# Substitutions in a minibinder against the Cad operon transcriptional activator

The target is the Cad operon transcriptional activator of Enterobacteriaceae.

Target sequence: MVSSRLSLFVLGLFFMQQPVVRVGEWLVTPSVNQISRKGRQLTLEPRLIDLLVFFARHPGEVLSRDELIDNVWTRNVVTSHVVTQSVSELRKSLKDGDDGSLEYIATVPKRGYKLTVPVIWCTEEGGGADAGYPRRNDDGRV

Starting binder sequence: SKELDKEMKLLEKAIFKFMKQYIRKVAGLKSANENVKRAFNRVMEMVLFFYGDDLSKKQFKRFKKRLKKKVKKQVKIAKAEHAIRMAAEKLNQ

Folding the sequences together gives this model.
């Protein structure tokens, strides 16, 4: 018999692999830096996932380059060019070679960027900031 | 204790199985090492959450170091396997 604690840990690994938010057609699994849709799965650079998650916390809001730097590049000194390049790479990943009929991130001239697609969080806890820990409602009282 | 030692061995197997599958998915990425490091650190946080009260700092550090070594070796293997597959695909083009 496998211990209850080990079983809960393995369940935790399973939940770590589950999406926490849907952004447009993409399900986002930040803990493993993955996005997925209709049998398609991509692993992104960690910073691009962080950028996508930050946009998802502010759906429809215009986010300036400085706001993006302060919240996504928290331990780094970067220029606005790095932000522009990262947004370009994220756009490309979200298109995934598709015709690009769905635009995810709009440039708002002189102001910044805006996520333009619906966002649905899969938990009531507001995203992946609490990543890596099982929820209290599925604790080890088994 | 002997029961904890047995459970930690099973835990190590489960973690390595997870990490091996993840490493295969990221082996072709420029950021493969960073992706693996981030996922590994999250799993180590889970180990502390579930087992931290039963592990000394020294025991945890040894467990983490042993797993990290296996994970690093697996990354090298997966990158080599990816490179061979890409070369074979070019020959078929």
């Amino acid at each position: 018999m496998v211990s209850s604690r080990l079983s809960l840990f393995v369940l935790g690994l399973f939940f770590m692999q589950q999406p926490v938010v849907r952004v447009g057609e993409w399900l986002v699994t930040p803990s493993v830096n993955q996005i997925s849709r209709k049998g398609r799965q991509l692993t992104l650079e960690p910073r691009l996932i962080d950028l996508l998650v930050f946009f998802a916390r502010h759906p429809g809001e215009v986010l300036s380059r400085d706001e993006l730097i302060d919240n996504v590049w928290t331990r780094n000194v970067v220029t606005s060019h790095v932000v522009t390049q990262s947004v370009s790479e994220l756009r490309k990943s979200l298109k995934d070679g598709d015709d690009g009929s769905l635009e995810y991130i709009a440039t708002v001239p002189k102001r910044g960027y805006k996520l333009t697609v619906p966002v649905i969080w899969c938990t009531e806890e507001g995203g992946g900031a609490d990543a890596g820990y099982p929820r209290r409602n599925d604790d080890g009282r088994v | 204790s002997k029961e904890l030692d047995k459970e930690m061995k099973l835990l190590e197997k489960a973690i390595f199985k997870f990490m091996k599958q993840y490493i295969r998915k990221v082996a072709g990425l420029k950021s493969a090492n960073e992706n693996v490091k981030r996922a590994f650190n999250r799993v180590m946080e889970m180990v502390l959450f579930f087992y931290g009260d039963d592990l000394s700092k020294k025991q945890f550090k040894r467990f983490k170091k042993r797993l990290k070594k296996k994970v690093k070796k697996q990354v090298k293997i997966a990158k080599a396997e990816h490179a061979i597959r890409m070369a074979a695909e070019k020959l078929n083009q």

Every structure and binding effect described here is a computational prediction, not a measurement.

## E7→D, Q21→K and A39→L

If E7→D, Q21→K and A39→L are made together, the binder is predicted to bind the target better. In the binder's first helix, the shorter D7 keeps the hydrogen bond to target S3 but gives up the salt bridge to target R5. Position 21 has no lasting contact as either glutamine or lysine. In the second helix, A39 only grazes target M16 and S31, whereas L39 packs against target V32.

The added hydrophobic contact is a plausible source of the gain, but this design cannot separate the three substitutions. All are carried forward in the running best.

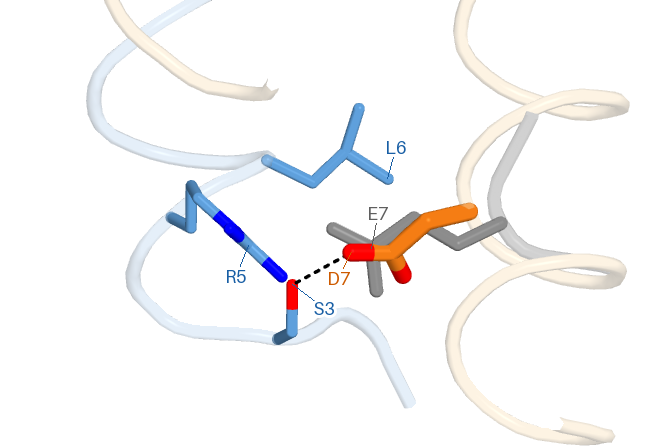
E7→D beside target S3, R5 and L6, with the old side chain in gray, the new one in orange and target residues in blue. Dashes in these pictures mark polar contacts in a single prediction; the text goes by what most predictions agree on, which may be fewer bonds.

## L29→F

With L29→F in place, the target is predicted to be engaged less well than by the running best. Binder L29, in the loop between the first two helices, rests on target T43. Phenylalanine keeps that contact and extends to target L44 and E45, while binder S31 gains a hydrogen bond to E45. These additions do not explain the loss, and they show that a wider contact need not be a better one. Leucine stays.

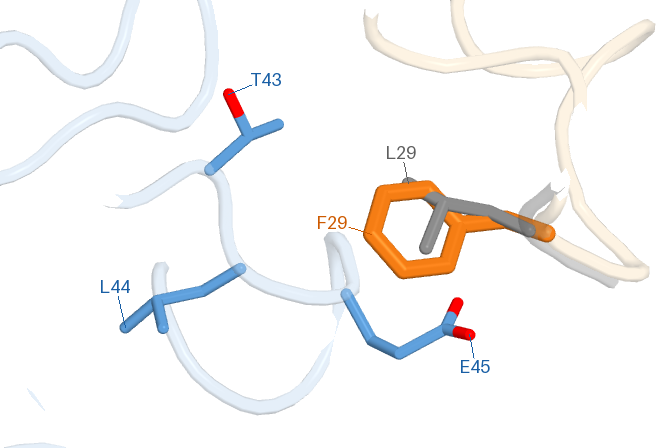
L29→F with target T43, L44 and E45, the old binder superimposed on the new pose.

## N35→P

The verdict on N35→P is that it strongly destabilizes binding in the model. Binder N35, in the second helix, hydrogen-bonds to the backbone of target L44 and packs against target P46. Proline contacts target V32 instead, and the binder shifts, so that its Y22 leaves target V32 and its V26 leaves target T43. Proline has no backbone amide hydrogen and restricts the chain's geometry, so it may distort this part of the helix. The substitution is discarded.

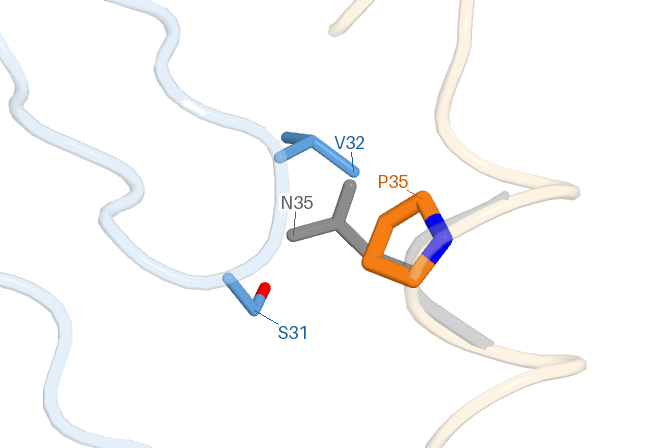
N35→P with target S31 and V32, the old binder superimposed on the new pose.

## L39→S

L39→S is a large predicted loss for binding. The binder's leucine packs against target V32, but serine only brushes target M16 and S31, much as the original alanine does. Binder V26 also loses target T43, and binder R42 loses its hydrogen bond to the backbone of target P30. A small polar side chain probably cannot cover the nonpolar surface of the valine, so L39 is retained.

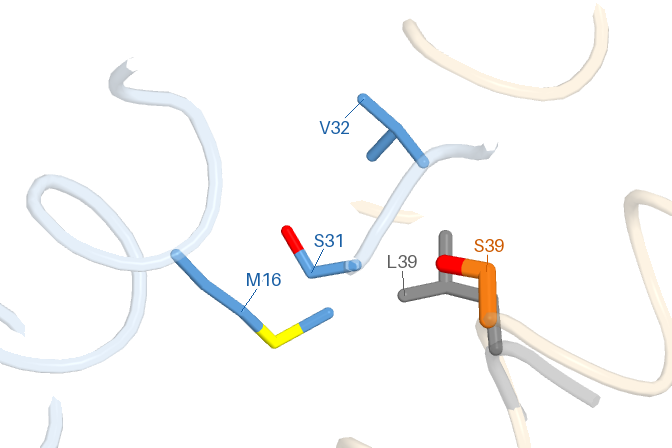
L39→S with target M16, S31 and V32.

## V43→A

After V43→A, the binder is predicted to bind more loosely. Binder V43, in the second helix, lies against L13 and M16 of a target helix. Alanine reaches neither and makes only a glancing contact with target F9. Removing the valine's methyl groups probably leaves this hydrophobic patch underfilled, even though binder F18 picks up a contact with target M16. Valine stays.

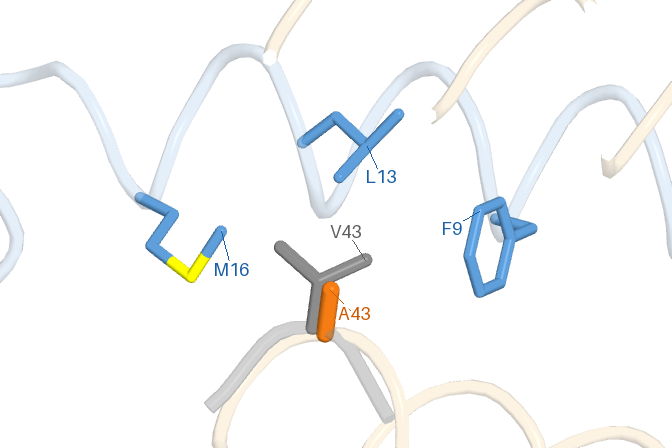
V43→A with target F9, L13 and M16.

## L39→K

The L39→K variant's predicted affinity sinks far below that of the running best. Lysine abandons target V32 and scarcely reaches target M16. The binder moves, its Y22 losing the hydrogen bond to the backbone of target V32, and its V26 and L29 both leaving target T43.

Lysine is long and serine is short, yet neither replaces leucine. The inference is that binder position 39 needs hydrophobic bulk, and that length alone is not enough. L39 is kept.

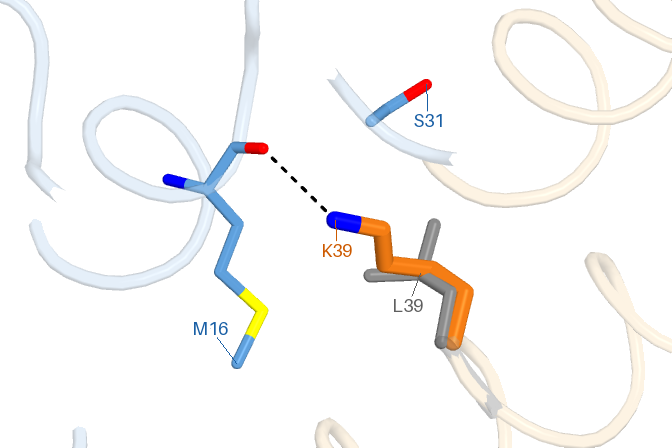
L39→K with target M16 and S31, the old binder superimposed on the new pose.

## R42→K

If R42→K is made, the binder is expected to bind the target better. Binder R42, in the second helix, hydrogen-bonds to the backbone of target P30 and S31 and packs against that serine. Lysine keeps the packing and the positive charge but gives up the hydrogen bonds. The contacts offer no clear reason for the gain, although they suggest that these bonds are dispensable. K42 joins the running best.

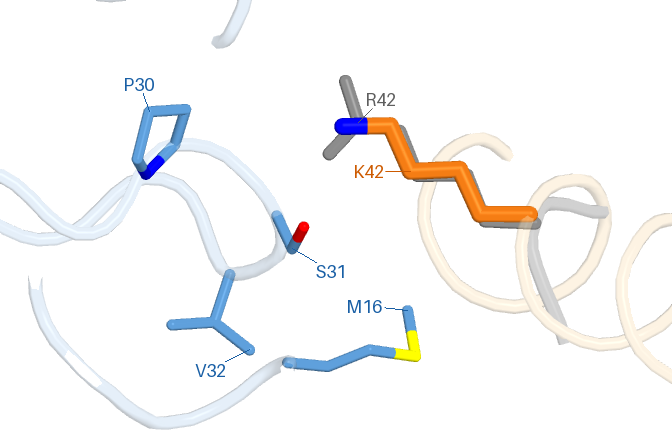
R42→K with target M16, P30, S31 and V32.

## R38→N

With R38→N in place, the target is predicted to be engaged far less well than by the running best. Binder R38, in the second helix, packs against target P46 and forms a salt bridge with target D50. Asparagine is shorter and uncharged, so it probably cannot serve either role. The variant has no reliably predicted binding position, which leaves its contacts unknown and this explanation tentative. Arginine stays.

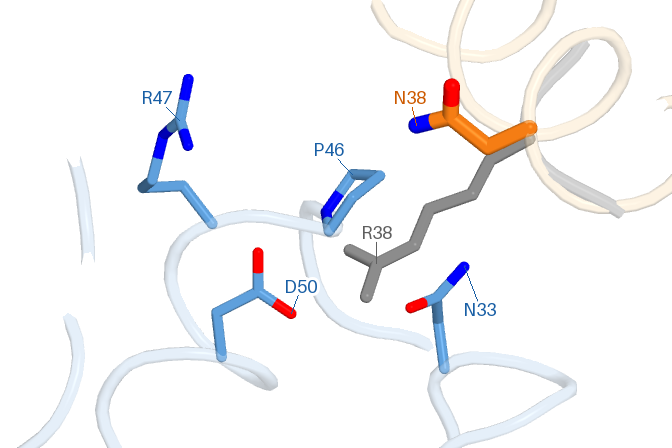
R38→N with target N33, P46, R47 and D50, the variant superimposed on the earlier design's pose.

## D7→L, V26→T and R38→Y

Together, D7→L, V26→T and R38→Y are predicted to be strongly destabilizing for binding. Leucine cannot make the side-chain hydrogen bond from binder D7 to target S3. Threonine adds a hydroxyl where binder V26, in the first helix, meets target T43. Tyrosine lacks the charge that pairs binder R38 with target D50.

Again the complex cannot be modelled with confidence. Replacing R38 may be enough to account for this, but the other substitutions are not tested alone. None is kept.

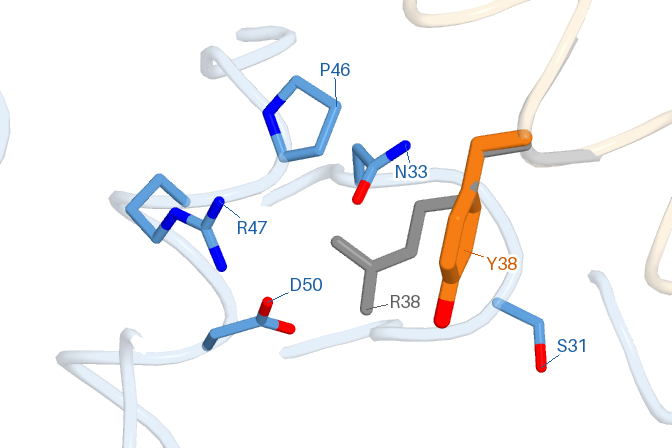
R38→Y with target S31, N33, P46, R47 and D50, the variant superimposed on the earlier design's pose.

## E34→M, R38→V and M46→Y

The combination of E34→M, R38→V and M46→Y is a large predicted loss for binding. In the running best, binder E34 and R38 both touch target P46, while binder M46, farther along the second helix, lies across target F9, G12, L13 and M16. The variant yields no dependable arrangement on the target.

Valine removes the charge at position 38, and a rigid tyrosine ring may fit poorly where methionine can bend. No single substitution can be blamed, although every design lacking R38 has fared badly. All three are discarded.

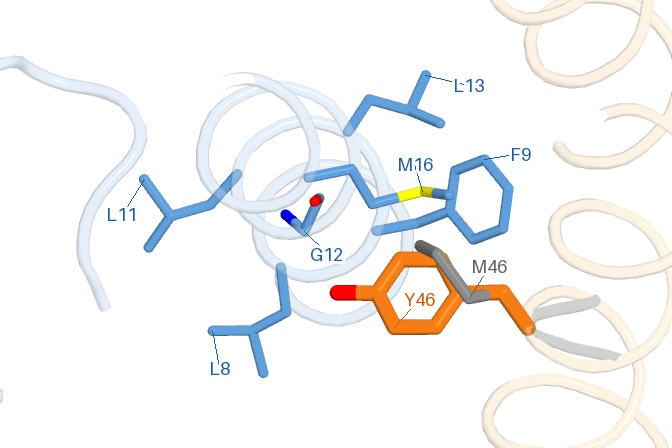
M46→Y with target F9, G12, L13 and M16, the variant superimposed on the earlier design's pose.

## F18→Y

After F18→Y, the binder is expected to bind much more loosely. Binder F18, in the first helix, packs against target L13 and Q17. Tyrosine stays on L13 and hydrogen-bonds to its backbone, but loses Q17, and binder K42 comes away from target S31. Accommodating the hydroxyl may disturb the packing by more than the new bond repays. Phenylalanine is retained.

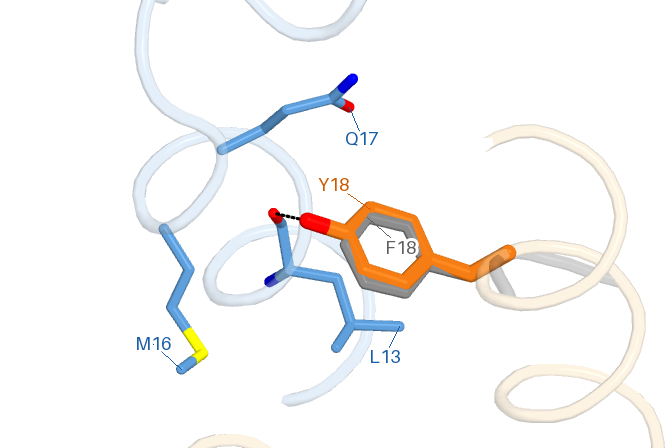
F18→Y with target L13, M16 and Q17, the old binder superimposed on the new pose.

## K42→E

The K42→E variant's computed affinity falls below that of the running best. Glutamate trades the lysine's packing on target S31 for a hydrogen bond to it, and binder N35 loses its bond to the backbone of target L44. Arginine and glutamate both hydrogen-bond here and both fare worse than lysine, so such bonding appears to bring little benefit. The charge reversal may also matter, though the contacts show no repulsion. K42 stays.

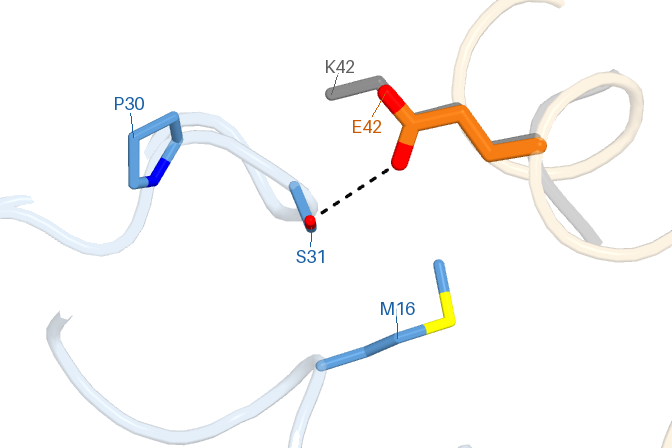
K42→E with target M16, P30 and S31.

## K25→H

If K25→H is made, the binder is predicted to bind the target far worse. Binder K25, in the first helix, only skims target Q34 and Q41, and histidine has no persistent contact. Yet the binder shifts: its Y22 loses the hydrogen bond to target V32, its V26 leaves target T43, and its E34 leaves target P46. A new salt bridge from binder K21 to target E124 evidently does not compensate. The lysine's faint contacts do not explain so large an effect. K25 is kept.

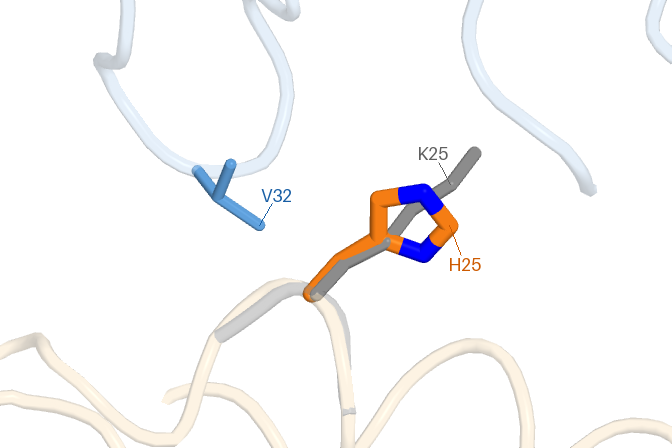
K25→H with target V32, the old binder superimposed on the new pose.

## N35→M

With N35→M in place, the target is predicted to be engaged better than by the running best. Methionine gives up the hydrogen bond to the backbone of target L44 and packs against target N33 as well as P46. The backbone of binder K30 and S31 now hydrogen-bonds to target E45, and binder K25 bonds to target Q41. Meanwhile binder V26 leaves target T43, and binder E34 and R38 leave target P46.

Proline and methionine both lose the asparagine's hydrogen bond, with opposite outcomes, so that bond is unlikely to be decisive. Methionine probably succeeds because it suits a helix and offers a flexible nonpolar surface. M35 joins the running best.

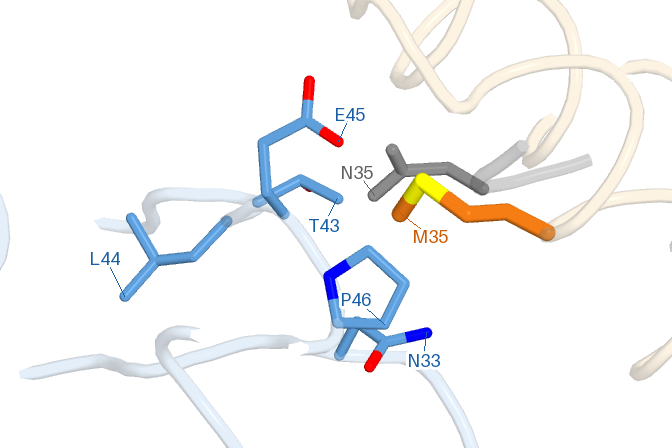
N35→M with target N33, T43, L44, E45 and P46.

## D7→N, L29→F and S31→D

Taken together, D7→N, L29→F and S31→D destabilize binding in the model. Binder N7 loses the hydrogen bond to target S3, and F29 again spreads across target T43, L44 and E45. In the binder's loop, S31 hydrogen-bonds to target E45 through both backbone and side chain. Aspartate keeps only the backbone bond and places a negative charge beside that glutamate. Binder K25 also loses its bond to target Q41, although binder R38 regains target P46 and D50.

Repulsion is a plausible contributor, but L29→F is already unfavorable alone in an earlier background, so the loss cannot be assigned to D31. None is carried forward.

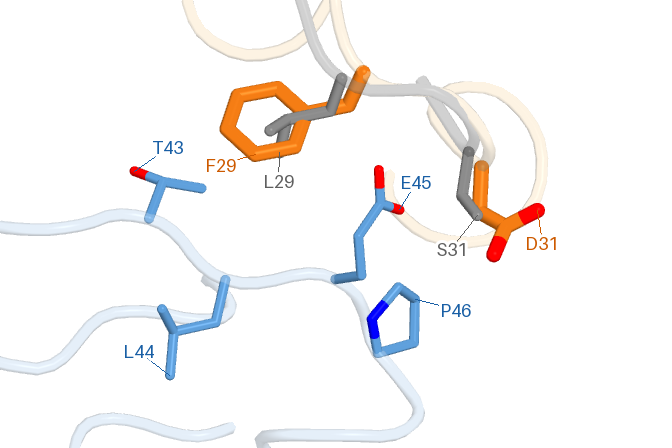
S31→D and L29→F with target T43, L44, E45 and P46.

## M46→R

M46→R is a predicted loss for binding. Arginine preserves the binder methionine's contacts with target F9, G12 and M16 but loses target L13. Its hydrocarbon stem can partly imitate methionine, while its charged tip is probably ill suited to this nonpolar face. Methionine stays.

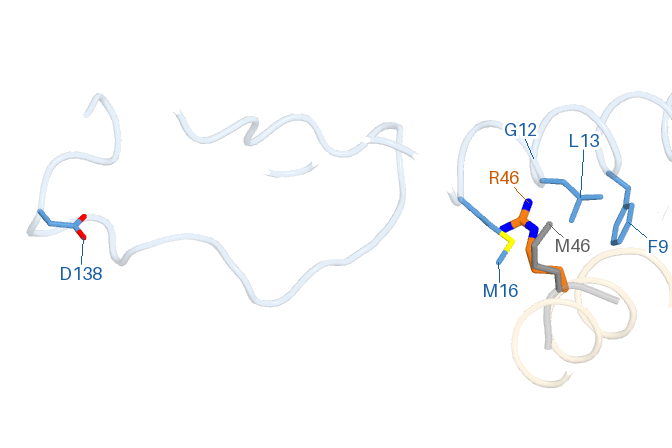
M46→R with target F9, G12, L13, M16 and D138.

## The final design

The best design overall carries E7→D, Q21→K, N35→M, A39→L and R42→K. It is predicted to bind far better than the starting design, and its interface is modelled with confidence.

Final binder sequence: SKELDKDMKLLEKAIFKFMKKYIRKVAGLKSANEMVKRLFNKVMEMVLFFYGDDLSKKQFKRFKKRLKKKVKKQVKIAKAEHAIRMAAEKLNQ

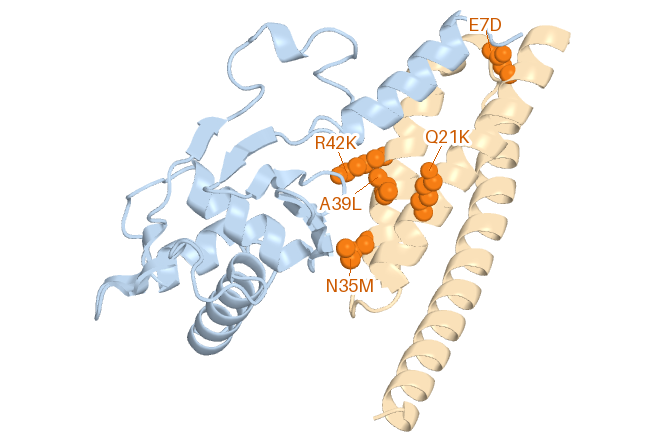
The final complex, with the target in pale blue, the binder in pale orange and the side chains that differ from the start as orange spheres.

## What the target wants from a binder

The predictions favor nonpolar cover for the target helix running from R5 to Q17. Binder F18, V43 and M46 meet it around target L13, and a hydroxyl at 18, a smaller residue at 43 or an arginine at 46 each weakens predicted binding. Binder L10, L11, I15, V47, F50 and Y51 extend this cover, while D7 bonds to target S3 and D54 pairs with target R5. Of these, only position 7 is varied, and never alone.

Around target V32, N33 and P46, the predictions favor leucine at binder position 39 and methionine at 35, with binder Y22 supplying packing and hydrogen bonds. In the loop, they favor leucine over phenylalanine at 29 and, less certainly, serine over aspartate at 31, next to target E45. Lysine is the preferred residue among those tried at 25 and 42. Arginine is the prudent choice at 38, although it has no steady contact in the final model and its replacements are all tested before M35 is introduced.

The predictions argue against proline at 35, polar or charged side chains at 39, and glutamate at 42. They also caution against judging a substitution by the contacts it adds, since a new hydrogen bond or a wider footprint can accompany weaker predicted binding.